# Mutational analysis of a helical minibinder interface

## Sequences and site

The target was a mannosyl-glycoprotein endo-beta-N-acetylglucosamidase-like domain-containing protein from metagenomes.

Target sequence: MAKRPDFISEADWSLVEKYCTIYNFTPYLIAAIGWHETHWGRLGAGVRGWILGYGYFPGSTVKEKYRGLENQLKGACPMIAKYFKFPVTQSSCINFAIYHWKPSAPTAWGKSVYSIYSSLEKGITPQVTPTNSYCMNLVVPTTNNIIEFIIPTIGHIINS

Starting 63-residue minibinder: YDLDDETMRELGVKDPEIAKKIRPLIYEAAEVFIKINAAKSDKELRRLEKEFENILDEIKRLV

Modelled complex:
């Protein structure tokens, strides 16, 4: 039995364990993705239920299909089971980011998710870095990373 | 990332005068997207989502 991370409620963890049992992979990978993406619902789209960031794009109507933790898991777990190259390593996390998850900064995503995963497996809760004026240089996507990320949607809008 | 005339043409914006109007909207959309990722409340997130959608609507109107 995997130890529940401190940042995940008992109810949420029960759902995570349910789906990870169905798809036969470690729940710590889901916990790491959810922390990286939204601090498990504390930031961004996570505040409205896109805990893993799965299927979320602010201009899309399709995103509502994946709203809420259970819908997140129903979308993400089959994709992870099919495409993630276990065991979990930094290299497998980066590979999954580049070819499948496709976040705006895949190498940084993979390193972050692996770091969080590794800590959770050791029973160590990820620390929230203080957001003060001299420590604001967190690993975040640049404007250029975001432009590249949204370009396909912009092209679709222009040509639809 | 460079939104030069070639990139704008590949996006489907062939008129340089239209491209001149759309280019800053793409930068603005990216900046709003960054704010969305940092939102801490439902109200702030909804406001930013609306702002992002309004920018996309303006891009569509110009083409």
């Amino acid at each position: 039995m995997a130890k529940r991370p401190d940042f995940i409620s008992e109810a949420d963890w029960s759902l995570v364990e349910k789906y990870c049992t169905i798809y036969n992979f470690t729940p710590y990978l889901i916990a790491a993705i959810g922390w990286h993406e939204t601090h498990w619902g504390r930031l961004g789209a996570g505040v409205r239920g896109w805990i893993l960031g799965y299927g979320y794009f602010p201009g899309s109507t399709v995103k509502e299909k994946y709203r809420g933790l259970e819908n997140q898991l129903k979308g993400a777990c089959p994709m992870i089971a099919k495409y993630f190259k276990f065991p979990v390593t930094q290299s497998s996390c980066i590979n999954f980011a580049i070819y499948h998850w496709k976040p705006s900064a895949p190498t940084a995503w993979g390193k972050s998710v692996y770091s969080i995963y590794s800590s959770l497996e050791k029973g160590i809760t990820p620390q929230v870095t203080p957001t003060n004026s001299y420590c604001m240089n967190l690993v975040v996507p640049t404007t250029n990373n975001i432009i590249e990320f949204i370009i396909p949607t912009i092209g679709h809008i222009i040509n639809s | 990332y460079d939104l030069d005339d070639e990139t704008m043409r590949e996006l489907g914006v062939k008129d340089p005068e239209i491209a001149k109007k759309i280019r800053p909207l793409i930068y603005e959309a990216a900046e709003v997207f960054i704010k969305i990722n940092a939102a801490k409340s439902d109200k702030e997130l909804r406001r930013l989502e609306k702002e992002f959608e309004n920018i996309l609507d303006e891009i569509k109107r110009l083409v």

The target site had two parts. An isoleucine-rich helical stretch displayed Ile146, Ile147, Ile150, Ile151, Ile154, Ile157 and Ile158. Beside it lay a more polar region around Arg48 and a loop bearing Tyr56, Phe57 and Pro58. The binder's first helix faced the isoleucines, while its second and third spanned both parts.

In each round, a script introduced mutations into the current lead, the best binder design so far. All structures and changes in binding were computed, not measured.

## Around the target's aromatic loop

Round 1 combined Y27L and E49M. Binder Tyr27 had rested on target Ile147, while Glu49 had formed a salt bridge with target Arg48 and a hydrogen bond to Tyr56. The variant was predicted to bind far worse and could not be placed reliably. Methionine cannot reproduce glutamate's polar interactions, a plausible cost, although either mutation could have contributed.

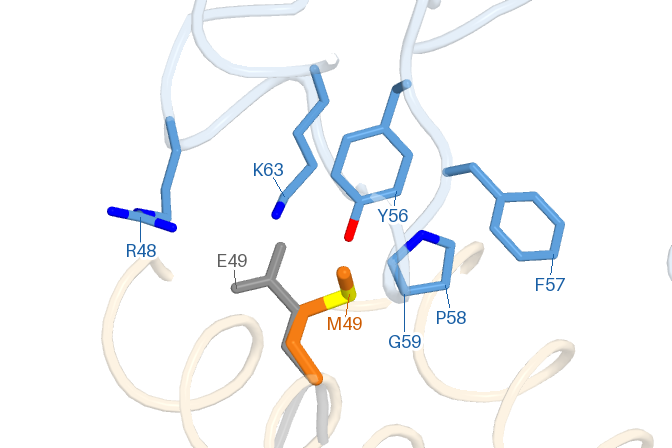
E49M overlaid on the earlier pose (old side chain gray, new orange), with target residues including Arg48 and Tyr56 in blue. Each close-up shows one of several predicted models, with close polar atoms joined by dashes; only those that persist from model to model count as bonds in the text.

In round 2, I36V and F52V altered binder residues flanking target Pro58, with Ile36 also touching target Tyr56 and Phe52 touching target Phe57. The pair was computed to be strongly unfavorable. No dependable binding mode emerged, perhaps because the shorter valines left the loop poorly enclosed.

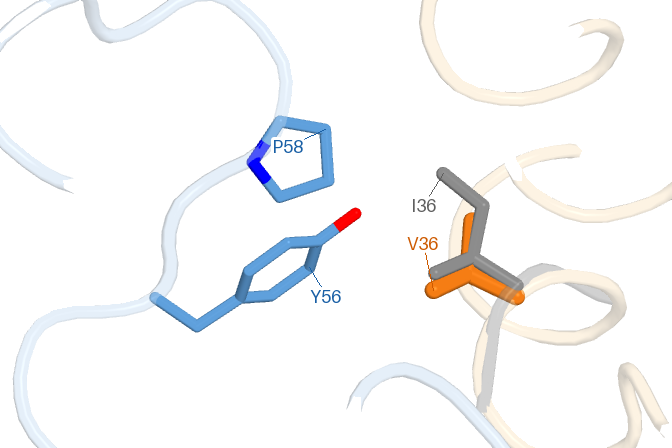
I36V beside target Tyr56 and Pro58.

Round 3 paired I36R, at the same loop contact, with K40Y, where lysine had lain against target Leu43. Predicted binding was much worse, and the binder's position became uncertain. A charge against the target's tyrosine and proline rings may have been costly, but its effect was not isolated.

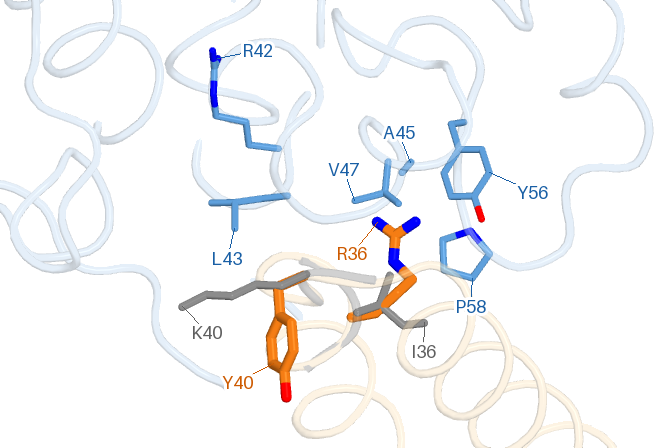
I36R and K40Y with target Leu43, Tyr56 and Pro58.

Round 4 made F33D at a binder residue that bridged the target's loop (Phe57, Pro58) and helix (Ile146, Phe149, Ile150). This was computed to be highly unfavorable, leaving no well-defined complex. Aspartate probably both underfilled this hydrophobic space and brought an unpaired charge into it.

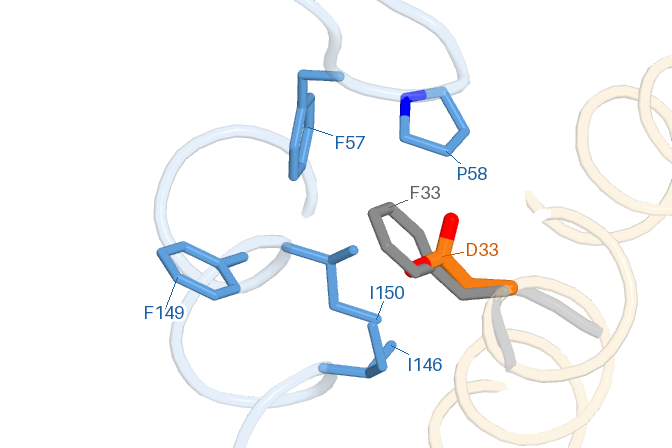
F33D among target Phe57, Pro58, Ile146, Phe149 and Ile150.

## Along the isoleucine surface

Round 5 introduced I59L, where binder Ile59 had contacted target Ile158. The variant was predicted to bind better and became the current lead. Leu59 kept the same partner, but binder Thr7, Glu10 and Ile26 now reached target Ile151, while some contacts lapsed, including that of binder Val13 with target Ile158. Leucine's different branching may have let the helices settle more favorably.

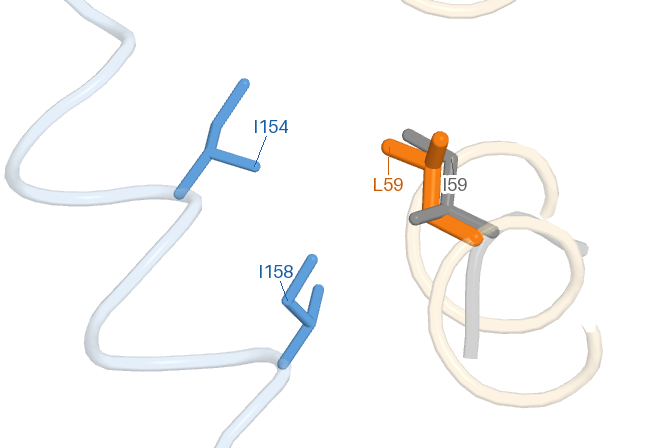
I59L near target Ile154 and Ile158.

Round 6 added T7I and I34M, at positions touching target Ile151 and Ile146, respectively. Together they were computed to be favorable, and both joined I59L in the current lead. Binder Met34 stayed on Ile146, whereas Ile7 only grazed Ile151. Binder Tyr1, Glu6 and Leu11 gained contacts with target Glu148, Ile151 and Ile158, respectively, although Leu11 left Ile151 and binder Leu56 left target Ile157. Nonpolar side chains plausibly suited this surface, but neither mutation could be credited alone.

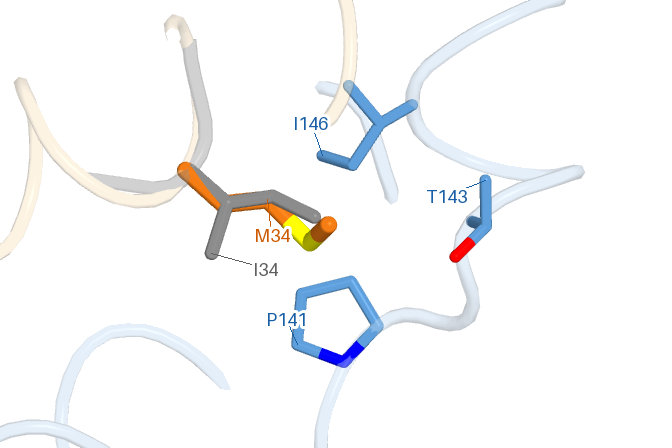
I34M near target Pro141, Thr143 and Ile146.

## The Arg48 patch and the central interface

Round 7 tested R46Y and E49K. Binder Arg46 had sat near the like charges of target Arg48 and Arg67, while Glu49 had bonded with target Arg48 and Tyr56. The design was predicted to bind far worse, with no trustworthy placement. Reversing the charge at position 49 probably outweighed any relief of repulsion at 46.

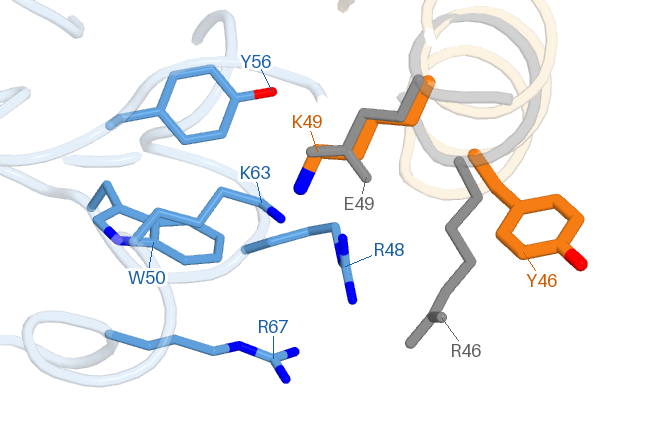
E49K and R46Y overlaid on the earlier pose, with target Arg48, Tyr56 and Arg67.

In round 8, A30W replaced an alanine against target Ile146, and L45I a leucine against target Gly44, Ala45 and Arg48. The computed effect was strongly unfavorable. The binder moved, with Trp30 lying on target Ile151, Ile154, Gly155 and Ile158, and Ile45 on target Gly44, Val47 and Arg48. Tryptophan may have been too large for the original seat, though L45I was not tested separately.

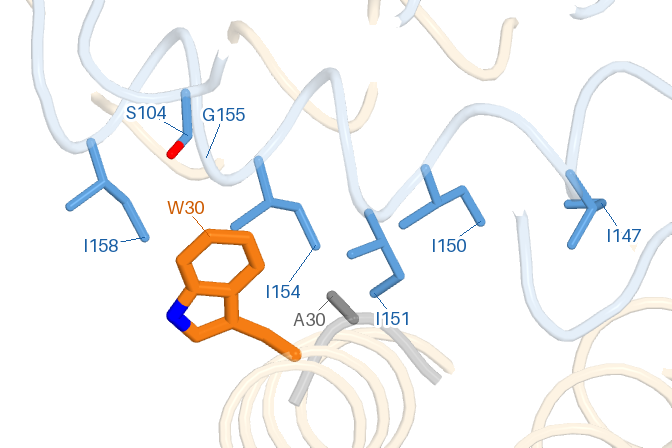
A30W with target Ile151, Ile154, Gly155 and Ile158.

Round 9 examined F52L, whose original ring had touched target Phe57, Pro58 and Ile154. Much worse binding was predicted, and the complex was poorly defined. Hydrophobicity alone seemed insufficient: spanning loop and helix probably required phenylalanine's reach or flat face, consistent with round 2.

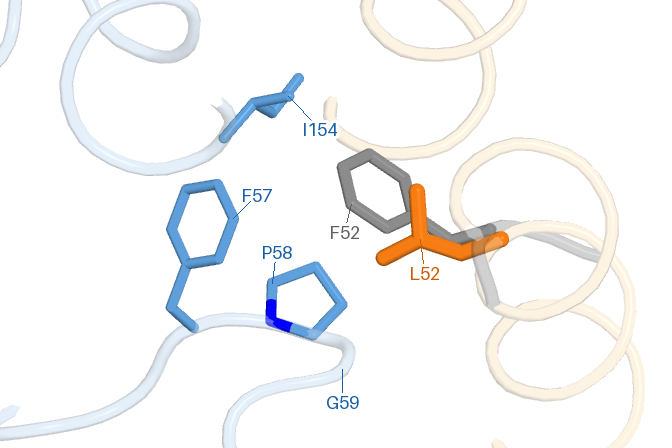
F52L overlaid on the earlier pose, with target Phe57, Pro58 and Ile154.

Round 10 combined G12M, at a loop glycine that brushed target Asn159, with D42E, at an aspartate salt-bridged to target Arg48. The combination was computed to be very unfavorable. In the displaced binder, Met12 found no consistent partner and Glu42 touched Arg48 without the salt bridge. Either the longer acid or the loss of glycine's backbone freedom could have been responsible.

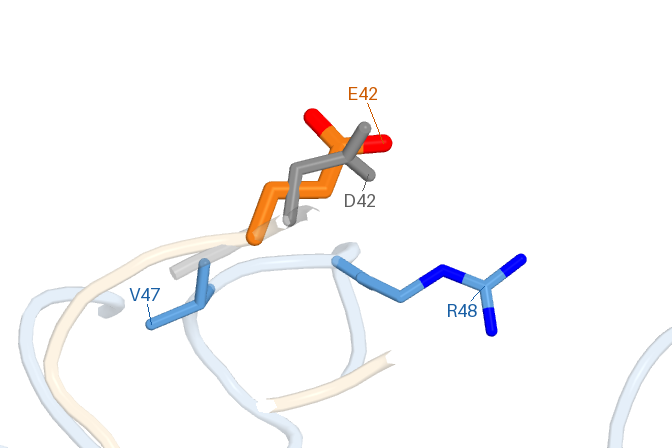
D42E beside target Val47 and Arg48.

Round 11 brought L11R and I36E. Binder Leu11 had covered target Gly155 and Ile158, with a backbone hydrogen bond to Asn159, and Ile36 had met target Tyr56 and Pro58. This variant was predicted to bind far worse and lacked a reliable orientation. Both mutations put charge into largely nonpolar contacts, a likely explanation.

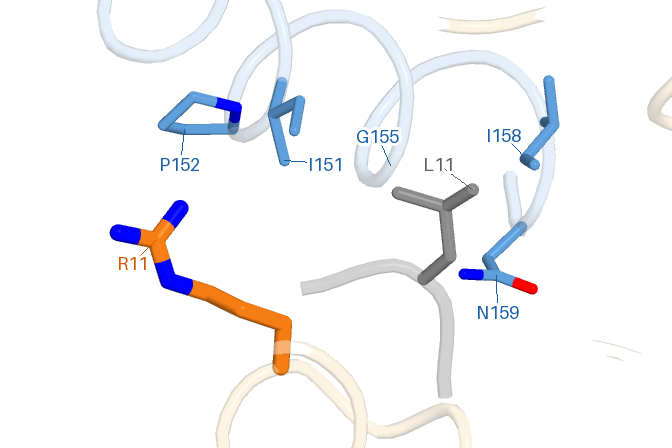
L11R overlaid on the earlier pose, with target Gly155, Ile158 and Asn159.

In round 12, F33Y added a hydroxyl to the ring between the target's loop and helix, and K60L replaced a lysine touching target Ile158. The result was computed to be highly unfavorable. The binder repositioned, bringing Tyr33 to target Pro58 and Met136, and Leu60 to target Ile146. Poor tolerance of polarity at position 33 would agree with round 4, although K60L may have shared the cost.

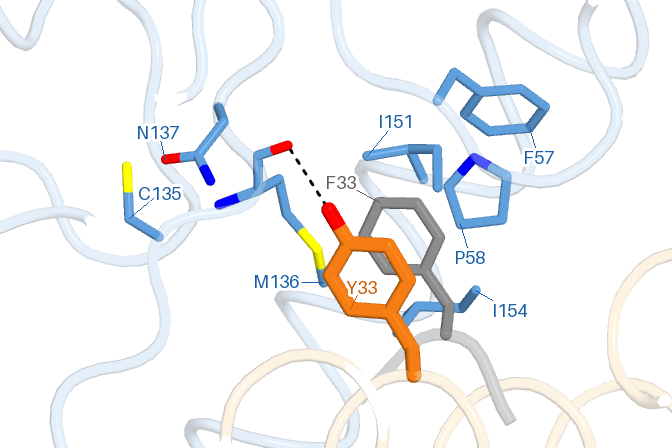
F33Y with target Phe57, Pro58 and Met136.

## Around target Ile147 and Ile151

Round 13 applied Y27L alone, where tyrosine now contacted target Thr143 and Ile147. The mutant was predicted to bind worse. Its Leu27 ended up on target Ile157 in a rearranged complex, suggesting that tyrosine had helped hold the binder in register along the repetitive isoleucine surface.

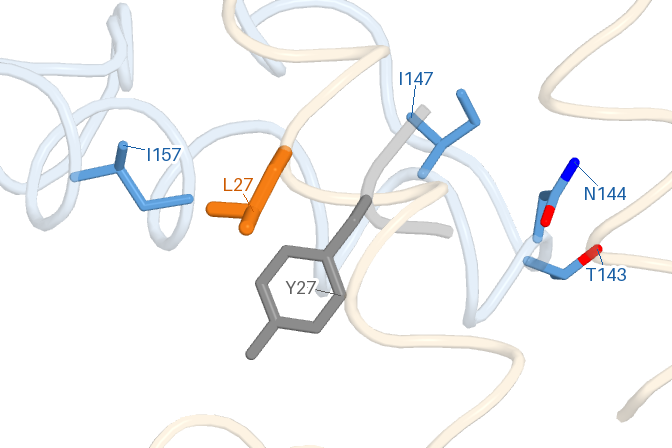
Y27L with target Thr143, Ile147 and Ile157.

Round 14 joined E6R, at a contact with target Ile151, to A29V, at an alanine skimming target Ile150 and Ile154. These mutations were computed to be unfavorable. Binder Arg6 nevertheless kept Ile151 and formed a salt bridge with target Glu148, and Val29 met target Ile154. Binder Phe52 lost Ile154 and Ile26 lost Ile151, so the new contacts may have displaced more useful ones.

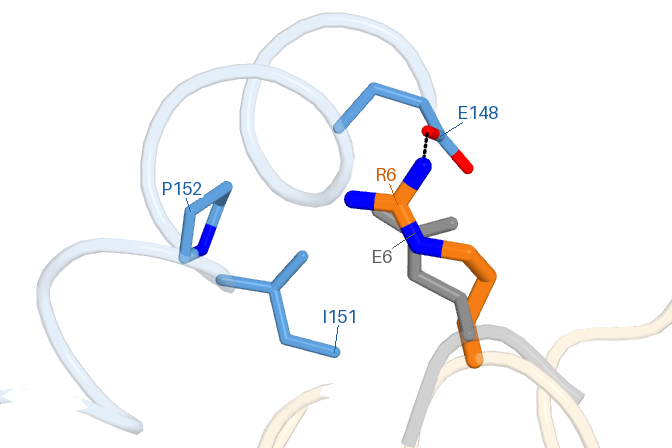
E6R near target Glu148, Ile151 and Pro152.

Round 15 made L3I at a leucine in marginal contact with target Ile147 and Ile151. Predicted binding was essentially unchanged, and the current lead kept Leu3. The isoleucine rested on target Ile147, suggesting that this peripheral position accepted either shape.

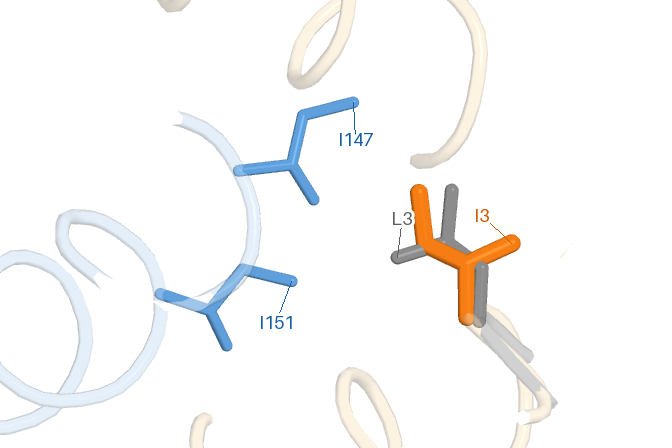
L3I beside target Ile147 and Ile151.

## Between target Arg48 and Tyr56

Round 16 coupled G12V, beside target Asn159, with E49W, at the glutamate linking target Arg48 and Tyr56. Far worse binding was predicted, without a credible docked arrangement. Tryptophan's inability to form the salt bridge probably mattered, and valine may also have strained the binder's loop.

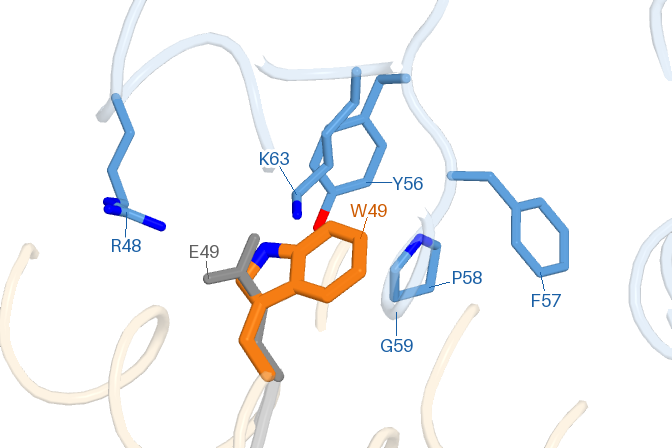
E49W overlaid on the earlier pose, with target Arg48 and Tyr56.

Round 17 changed only that partner of target Arg48 and Tyr56, through E49V. The mutation was computed to be strongly unfavorable, and the binder had no well-determined position. Replacing Glu49 was thus sufficient for a large predicted loss. Its carboxylate was the likely requirement, consistent with the variants carrying methionine, lysine or tryptophan there.

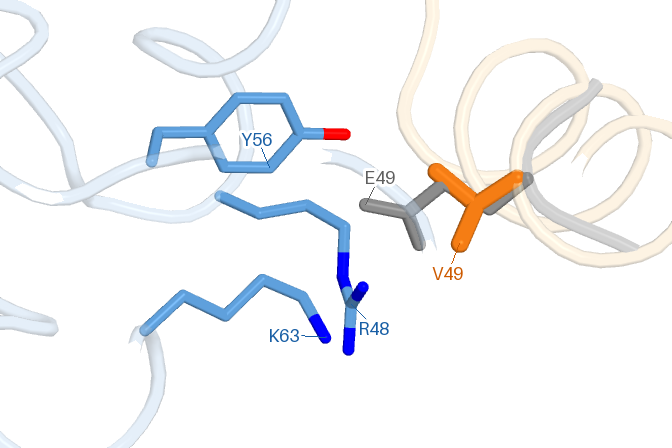
E49V overlaid on the earlier pose, with target Arg48, Tyr56 and Lys63.

## The interface as a whole

The best design was the lead from round 6, carrying T7I, I34M and I59L. It was predicted to bind far better than the starting design, with a confidently modelled interface.

Final sequence: YDLDDEIMRELGVKDPEIAKKIRPLIYEAAEVFMKINAAKSDKELRRLEKEFENILDELKRLV

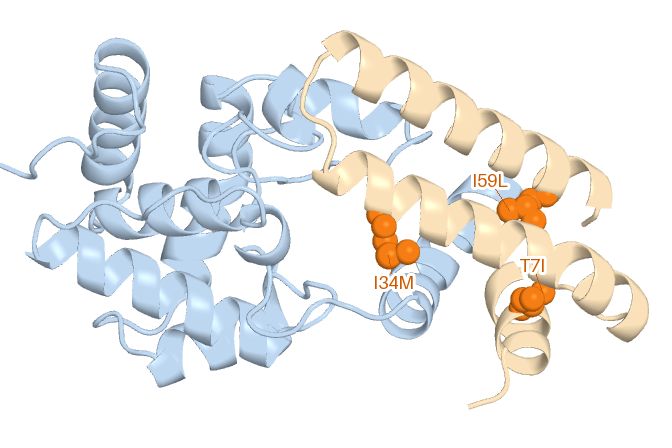
The final complex, with the target pale blue, the binder pale orange and mutated side chains as orange spheres.

The predictions favored a hydrophobic center with acidic residues beside it. On the binder, this meant phenylalanines at 33 and 52 spanning the target's loop and helix, glutamate at 49 engaging target Arg48 and Tyr56, tyrosine at 27 over target Ile147, and leucine at 59 against target Ile158. Paired mutations gave less direct support for aspartate at 42, glycine at 12, small residues at 29 and 30, and nonpolar side chains at 7, 11, 34 and 36.

The predictions argued against removing the binder's Glu49 carboxylate, shrinking its central aromatic residues, or adding charge or much bulk to close hydrophobic contacts. The computed gains came from modest changes to side chains facing the isoleucine surface, with the aromatic and acidic anchors left intact.